# Substitutions in a minibinder against a DjlA N-terminal domain protein

The target is a co-chaperone DjlA N-terminal domain-containing protein from Chromatiaceae.

Target sequence: MSTLELTPYPDNSAEALLRVITLFIVSDGEVADGEVEILDDLGVFETLGVDHNRFAEVFDAYCDDLIAHAGTSRYVGLNDLEWIDAVLAPVTEVSRRRMLARVLLLVARADGHFADSELAIYRRILERWEIDLDSLAEAD

Starting binder: NDESKKEIAKLFSEIFEYLFELLDKLEELLEEADDENKEKIKRIIRRIRRALSALADAYLDFLEKIEKEEAEERRRRQ

Backbone model:
């Protein structure tokens, strides 16, 4: 039943990738204003072929799914590895995994460095997606 | 040059992995620690997290630098 608490997106879809970004930016329970501007400045929406309205829809669906998963609280399950793994699972292509690994570093820098929760999630991403960080220096 | 860039990227990757492993061990120790040692371990964890943030920032600077250098070289060859 755990996977039924997530909105179903096709594997490697723009929505699946945007949800990983959403997981990352809401992980500490504080959402900074301007996250949409950061993603737009980084070219994420253009790369994925979506607009910021679609991101808002993915963001809202994620928050609803998280509330349904966590019960009555808007509790972010940062140590809930099953939840995190379920969010990561639809992203299977190596190129999309590497792109997100780079994008998330840029988001963390724009926010003023890694929050503790962002670091924990980033580390899980590297493990689950089997990313060696040196691969980010290789040609696209 | 390309060989030096790969060596620097590998060094960054190895340092990240080392610090992640150290955090794992410290978090395990934290679960078993008494009150006094818990606070000491928490301080060490915070310093390592700050180091990881600084390392990530430095790695991004490195990646941006090599991308700029490659773009400049392409322009000069034209």
């Amino acid at each position: 039943m755990s996977t039924l608490e997530l909105t179903p997106y096709p594997d490697n879809s723009a929505e699946a990738l945007l949800r990983v970004i959403t997981l990352f930016i809401v992980s500490d329970g504080e959402v900074a204003d301007g996250e949409v501007e950061i993603l737009d400045d980084l070219g994420v929406f253009e790369t994925l072929g979506v607009d910021h309205n679609r991101f808002a829809e993915v963001f809202d669906a994620y928050c609803d799914d998280l509330i349904a998963h966590a019960g009555t609280s808007r509790y972010v399950g940062l140590n809930d590895l099953e939840w995190i793994d379920a969010v990561l699972a639809p992203v299977t292509e190596v190129s999309r995994r590497r792109m997100l690994a780079r994008v998330l570093l840029l988001v963390a820098r724009a926010d003023g460095h890694f929050a503790d929760s962002e670091l924990a999630i980033y580390r899980r991403i590297l493990e689950r997606w089997e990313i060696d960080l040196d691969s980010l220096a290789e040609a696209d | 040059n390309d060989e030096s860039k790969k060596e620097i990227a590998k060094l960054f990757s190895e340092i990240f992995e080392y610090l992640f492993e150290l955090l794992d061990k410290l978090e395990e120790l934290l679960e078993e620690a008494d009150d006094e040692n818990k606070e000491k371990i928490k301080r060490i964890i915070r310093r390592i997290r700050r180091a990881l943030s600084a390392l990530a920032d430095a790695y991004l600077d490195f990646l941006e630098k090599i991308e700029k250098e490659e773009a400049e070289e392409r322009r000069r060859r034209q």

All structures and changes in binding described here are computed, and none is measured.

## Step 1: Phe20Leu and Tyr59Gln

The binder's Phe20 lies against target Arg123 and hydrogen-bonds to it through its own backbone. Binder Tyr59 touches target Leu133 and Leu136 and hydrogen-bonds to the Leu133 backbone.

For Phe20Leu with Tyr59Gln, the model expects binding to fall sharply. No reliable complex emerges. Losing aromatic surface may be the cause, but the two effects cannot be separated.

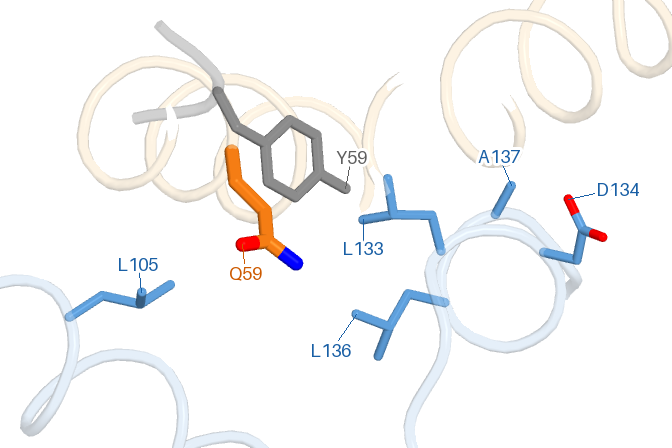
Tyr59Gln near target Leu133 and Leu136, with the old side chain gray, the new one orange and target residues blue. Each close-up shows one of several predicted models, with close polar atoms joined by dashes; the text follows the consensus of the predictions, so the two can differ.

## Step 2: Ser53His

Binder Ser53 rests against His113 in a target loop. With histidine in its place, the predicted result is no net effect.

His53 adds contact with target Gly112 and a hydrogen bond to the His113 backbone. Extra contacts do not guarantee a gain, and serine stays.

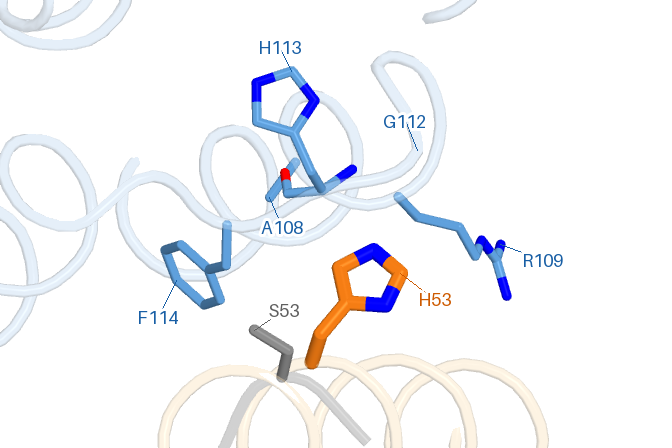
Ser53His with target Gly112, His113 and Phe114.

## Step 3: Arg49Lys

Binder Arg49 forms a salt bridge with target Asp116 and touches Leu119. Under Arg49Lys, predicted affinity stays level with the best design so far.

Lysine keeps both interactions, suggesting that either long, positive side chain serves. Arginine is retained.

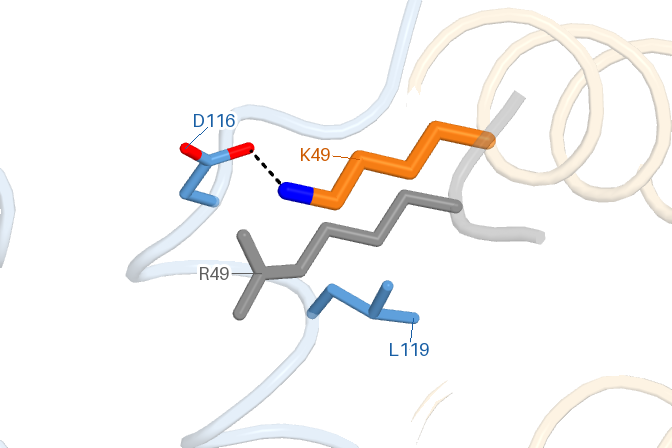
Arg49Lys with target Asp116 and Leu119.

## Step 4: Ala9Glu

Ala9, on the binder's first helix, sits against target Asp134. Once glutamate is in the sequence, affinity is expected to be much lower.

The binder has no dependable placement. A larger, negative side chain probably crowds and repels the aspartate, so alanine stays.

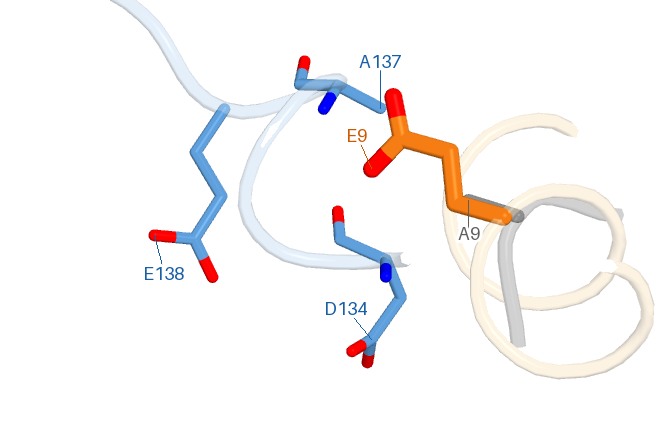
Ala9Glu laid onto the earlier design's pose, near target Asp134, Ala137 and Glu138.

## Step 5: Phe62Tyr

Phe62, on the binder's second helix, only grazes target Ala137. Modelled binding under Phe62Tyr is preserved.

Tyrosine makes no consistent target contact, so its hydroxyl apparently adds little at this peripheral site. It is not adopted.

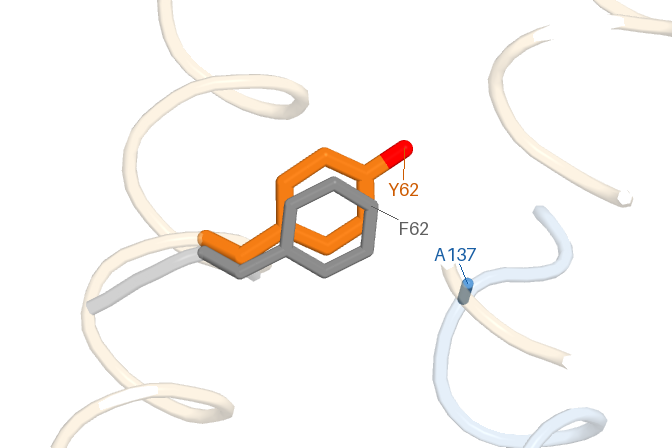
Phe62Tyr with target Ala137.

## Step 6: Glu17Phe

Binder Glu17 lies close to another negative charge, target Asp132. For Glu17Phe, the predicted verdict is unfavorable.

The binding arrangement becomes uncertain. Removing a like charge might seem helpful, and the contacts do not explain the loss. Glutamate stays.

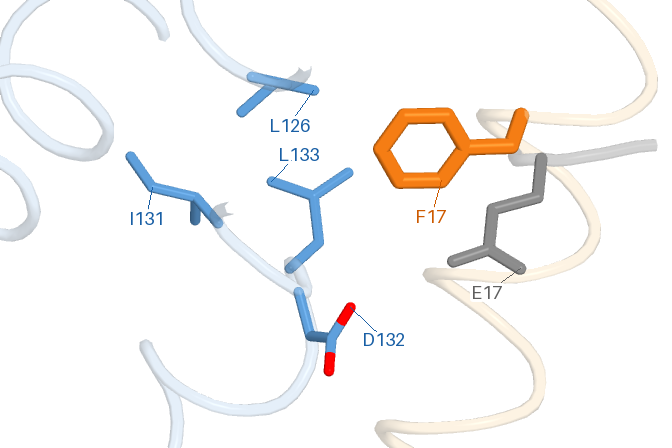
Glu17Phe near target Leu126, Asp132 and Leu133.

## Step 7: Leu63Tyr

Binder Leu63 nestles against target Leu136 and Ala137. With tyrosine here, the model expects binding to drop steeply.

No convincing complex forms. A rigid ring with a polar tip may fit this nonpolar patch poorly, and leucine is kept.

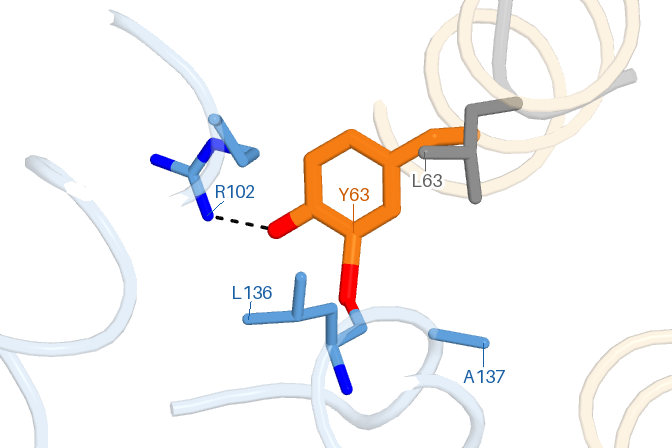
Leu63Tyr near target Arg102, Leu136 and Ala137.

## Step 8: Glu70Arg

Binder Glu70 has no lasting contact with the target. What follows from Glu70Arg is a predicted enhancement of binding.

Arginine hydrogen-bonds to the backbone of target Ala137 and touches Ala139. Its reach and hydrogen-bond donors likely suit the target's acidic C-terminal end. This becomes the best design so far.

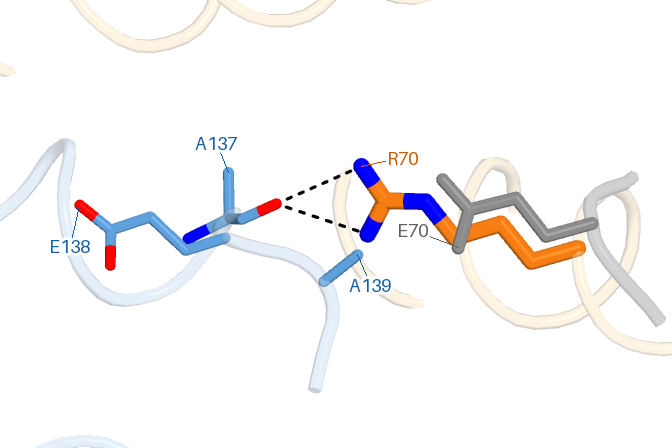
Glu70Arg with target Ala137, Glu138 and Ala139.

## Step 9: Ala9Asp and Lys10Met

Binder Ala9 contacts target Asp134, which binder Lys10 only brushes. With Ala9Asp and Lys10Met, predicted affinity is greatly diminished.

The model cannot settle on a complex, and neither substitution is kept. Another acid beside Asp134 echoes Ala9Glu, although losing the lysine's positive charge could also contribute.

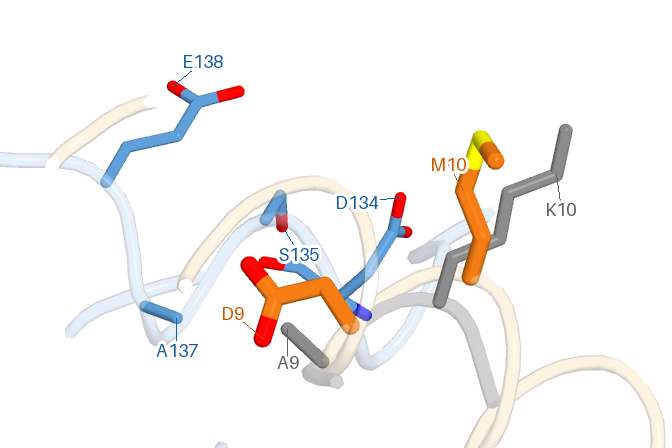
Ala9Asp and Lys10Met laid onto the earlier design's pose, near target Asp134 and Glu138.

## Step 10: Leu60Phe

Binder Leu60 lies against target Leu105, Leu106 and Arg109. Once phenylalanine replaces it, affinity is expected to be about the same.

The ring touches target Leu42, Arg102 and Leu106, while binder Ala56 and Tyr59 gain contact with Leu105. However, binder Asp61 and Glu64 lose their salt bridges to Arg109. Gains and losses plausibly cancel, and leucine stays.

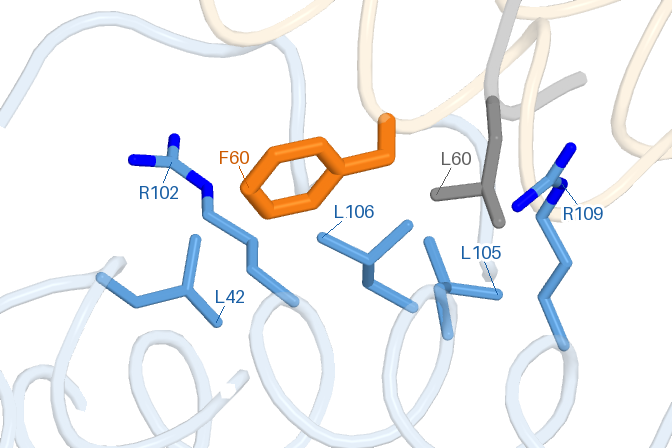
Leu60Phe with target Leu42, Arg102, Leu105, Leu106 and Arg109.

## Step 11: Ala9Met and Arg49Gln

Binder Ala9 adjoins target Asp134, and binder Arg49 pairs with target Asp116. Under Ala9Met and Arg49Gln, computed binding is severely impaired.

No trustworthy arrangement appears. Methionine may crowd position 9, and neutral glutamine cannot form the salt bridge. Either could be responsible, and both are dropped.

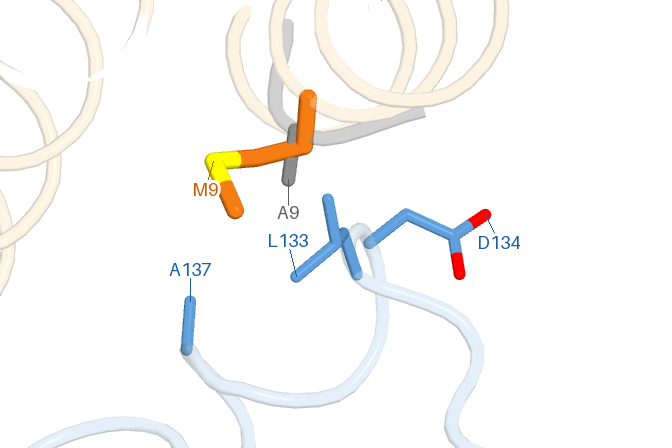
Ala9Met near target Leu133, Asp134 and Ala137.

## Step 12: Arg70Ile

Binder Arg70 hydrogen-bonds to the target's Ala137 backbone and touches Ala139. Looking at Arg70Ile, the predicted verdict is unfavorable.

The binder's placement becomes doubtful. Isoleucine is shorter and has no side-chain donor, which supports the idea that arginine's polar reach matters. Arginine remains.

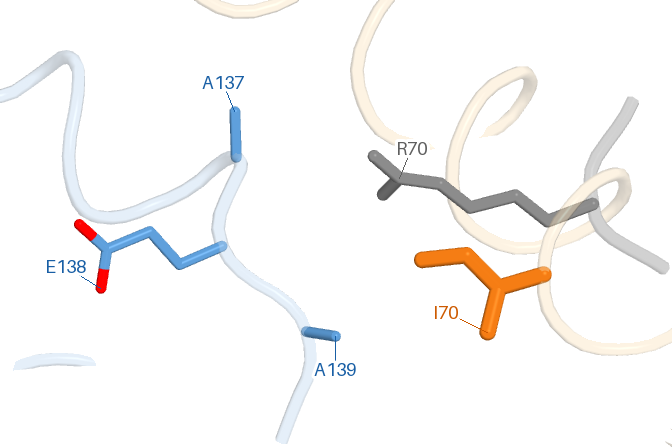
Arg70Ile near target Ala137, Glu138 and Ala139.

## Step 13: Ala56Ser

In the best design so far, binder Ala56 makes only glancing contact with target Leu105 and Phe114. For Ala56Ser, the model expects binding to rise.

Serine sits more fully against Phe114. A slightly larger side chain may fill the space better, though no new hydrogen bond explains the gain. Ser56 is carried forward with Arg70.

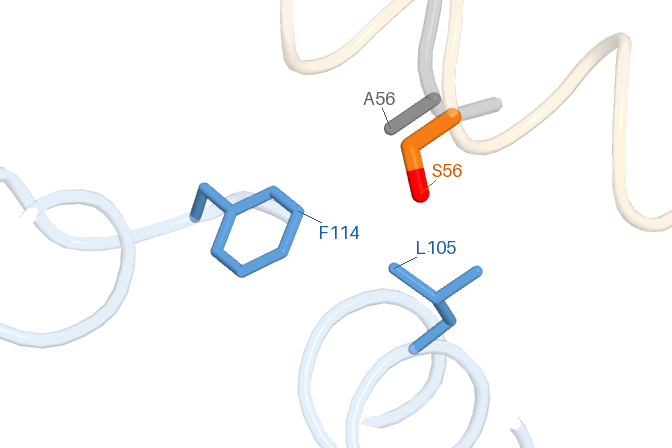
Ala56Ser with target Leu105 and Phe114.

## Step 14: Leu60Tyr and Arg70Val

Binder Leu60 touches target Leu105, Leu106 and Arg109, while binder Arg70 engages target Ala137 and Ala139. What follows from Leu60Tyr with Arg70Val is a large predicted loss of binding.

No well-defined complex results. Valine, like isoleucine, cannot supply arginine's hydrogen bond, and tyrosine may bury a hydroxyl among leucines. Their shares are unknown, and neither is kept.

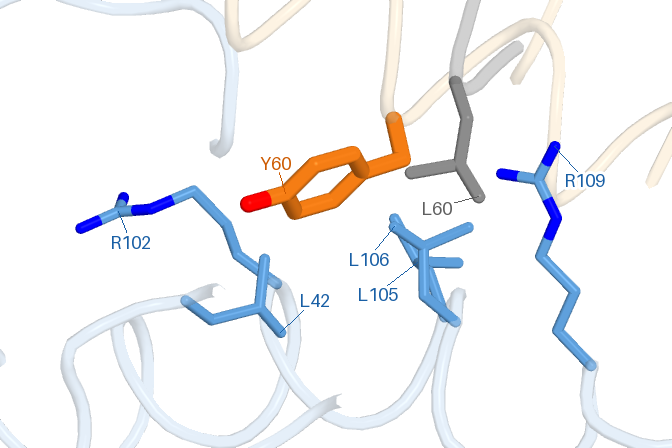
Leu60Tyr near target Leu105, Leu106 and Arg109.

## Step 15: Asp61Arg

Binder Asp61 forms a salt bridge with target Arg109. With Asp61Arg, predicted affinity falls far below that of the best design so far.

The model finds no secure placement. Reversing the charge probably turns attraction into repulsion, so aspartate stays.

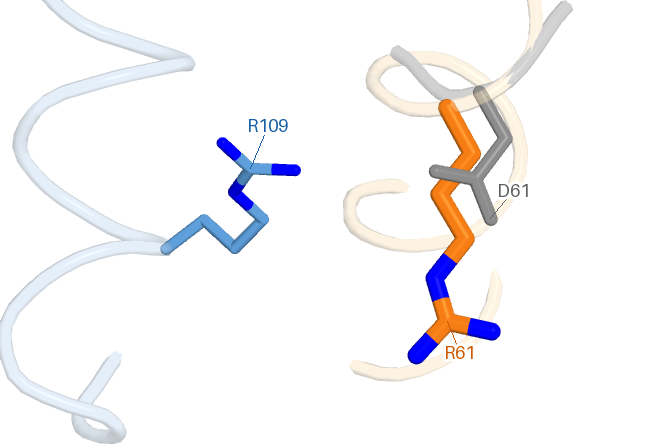
Asp61Arg near target Arg109.

## Step 16: Phe20Trp and Leu60Val

Binder Phe20 now touches target Arg123 and Leu126, with its backbone hydrogen-bonded to Arg123. Binder Leu60 meets target Leu105, Leu106 and Arg109. Once Phe20Trp and Leu60Val are in the sequence, affinity is expected to be higher.

Both new side chains touch the same partners, though the hydrogen bond disappears. Binder Ser13, Tyr59 and Leu63 also lose contact with target Leu133, Leu136 and Arg102, respectively. A broader ring at 20 or a more compact residue at 60 may improve the fit, but neither can be credited alone. Both are carried forward.

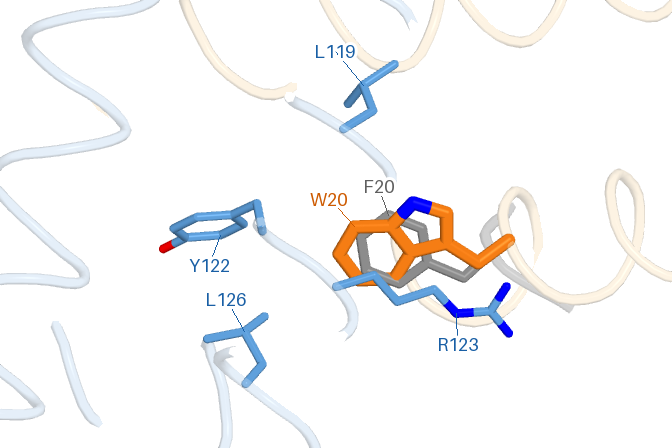
Phe20Trp with target Leu119, Tyr122, Arg123 and Leu126.

## Step 17: Phe16Lys

Binder Phe16 rests on target Leu133. Predicted binding under Phe16Lys is strongly impaired.

No credible complex is found. Lysine likely puts a charge where the target offers a nonpolar surface, and phenylalanine is retained.

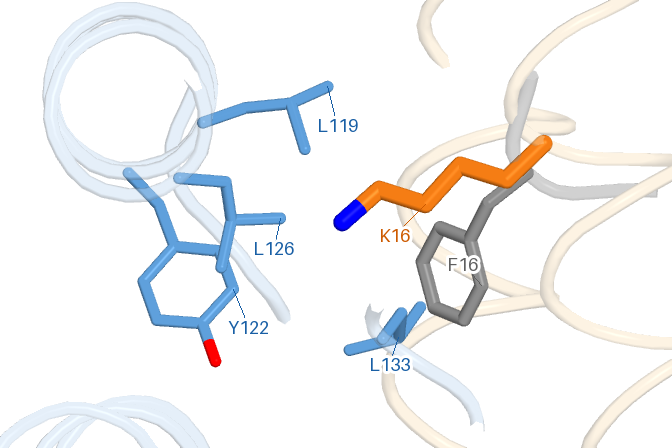
Phe16Lys near target Leu119, Tyr122, Leu126 and Leu133.

## The resulting design

The best design overall comes from step 16 and carries Phe20Trp, Ala56Ser, Leu60Val and Glu70Arg. It is predicted to bind far better than the starting binder, with a confidently modelled interface.

Final binder: NDESKKEIAKLFSEIFEYLWELLDKLEELLEEADDENKEKIKRIIRRIRRALSALSDAYVDFLEKIEKERAEERRRRQ

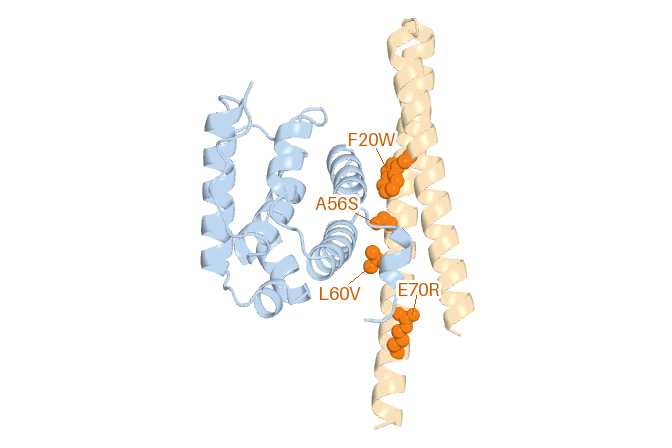
The final complex, with the target pale blue, the binder pale orange and side chains that differ from the start as orange spheres.

## What this target wants from a binder

The predictions favor a largely hydrophobic center. Binder Phe16 and Tyr59 cover target Leu133, Trp20 meets Arg123 and Leu126, Val60 meets Leu105 and Leu106, and Leu63 meets Leu136 and Ala137. Tryptophan at 20 and valine at 60 are supported only as a pair. Small residues suit binder position 9, with alanine beside target Asp134, and position 56, with serine against target Phe114.

Around this center, the model favors complementary charge. Binder Asp61 and Glu64 pair with target Arg109, binder Asp24 with target Arg123, and arginine or lysine at binder position 49 with target Asp116. Arginine at binder position 70 reaches the target's Ala137 backbone. Binder positions 53 and 62 tolerate the alternatives tried, without predicted gain.

In the binder, the predictions argue against acidic and probably bulky residues at 9, lysine at 16, phenylalanine at 17, a positive charge at 61, tyrosine at 63 and branched nonpolar residues at 70.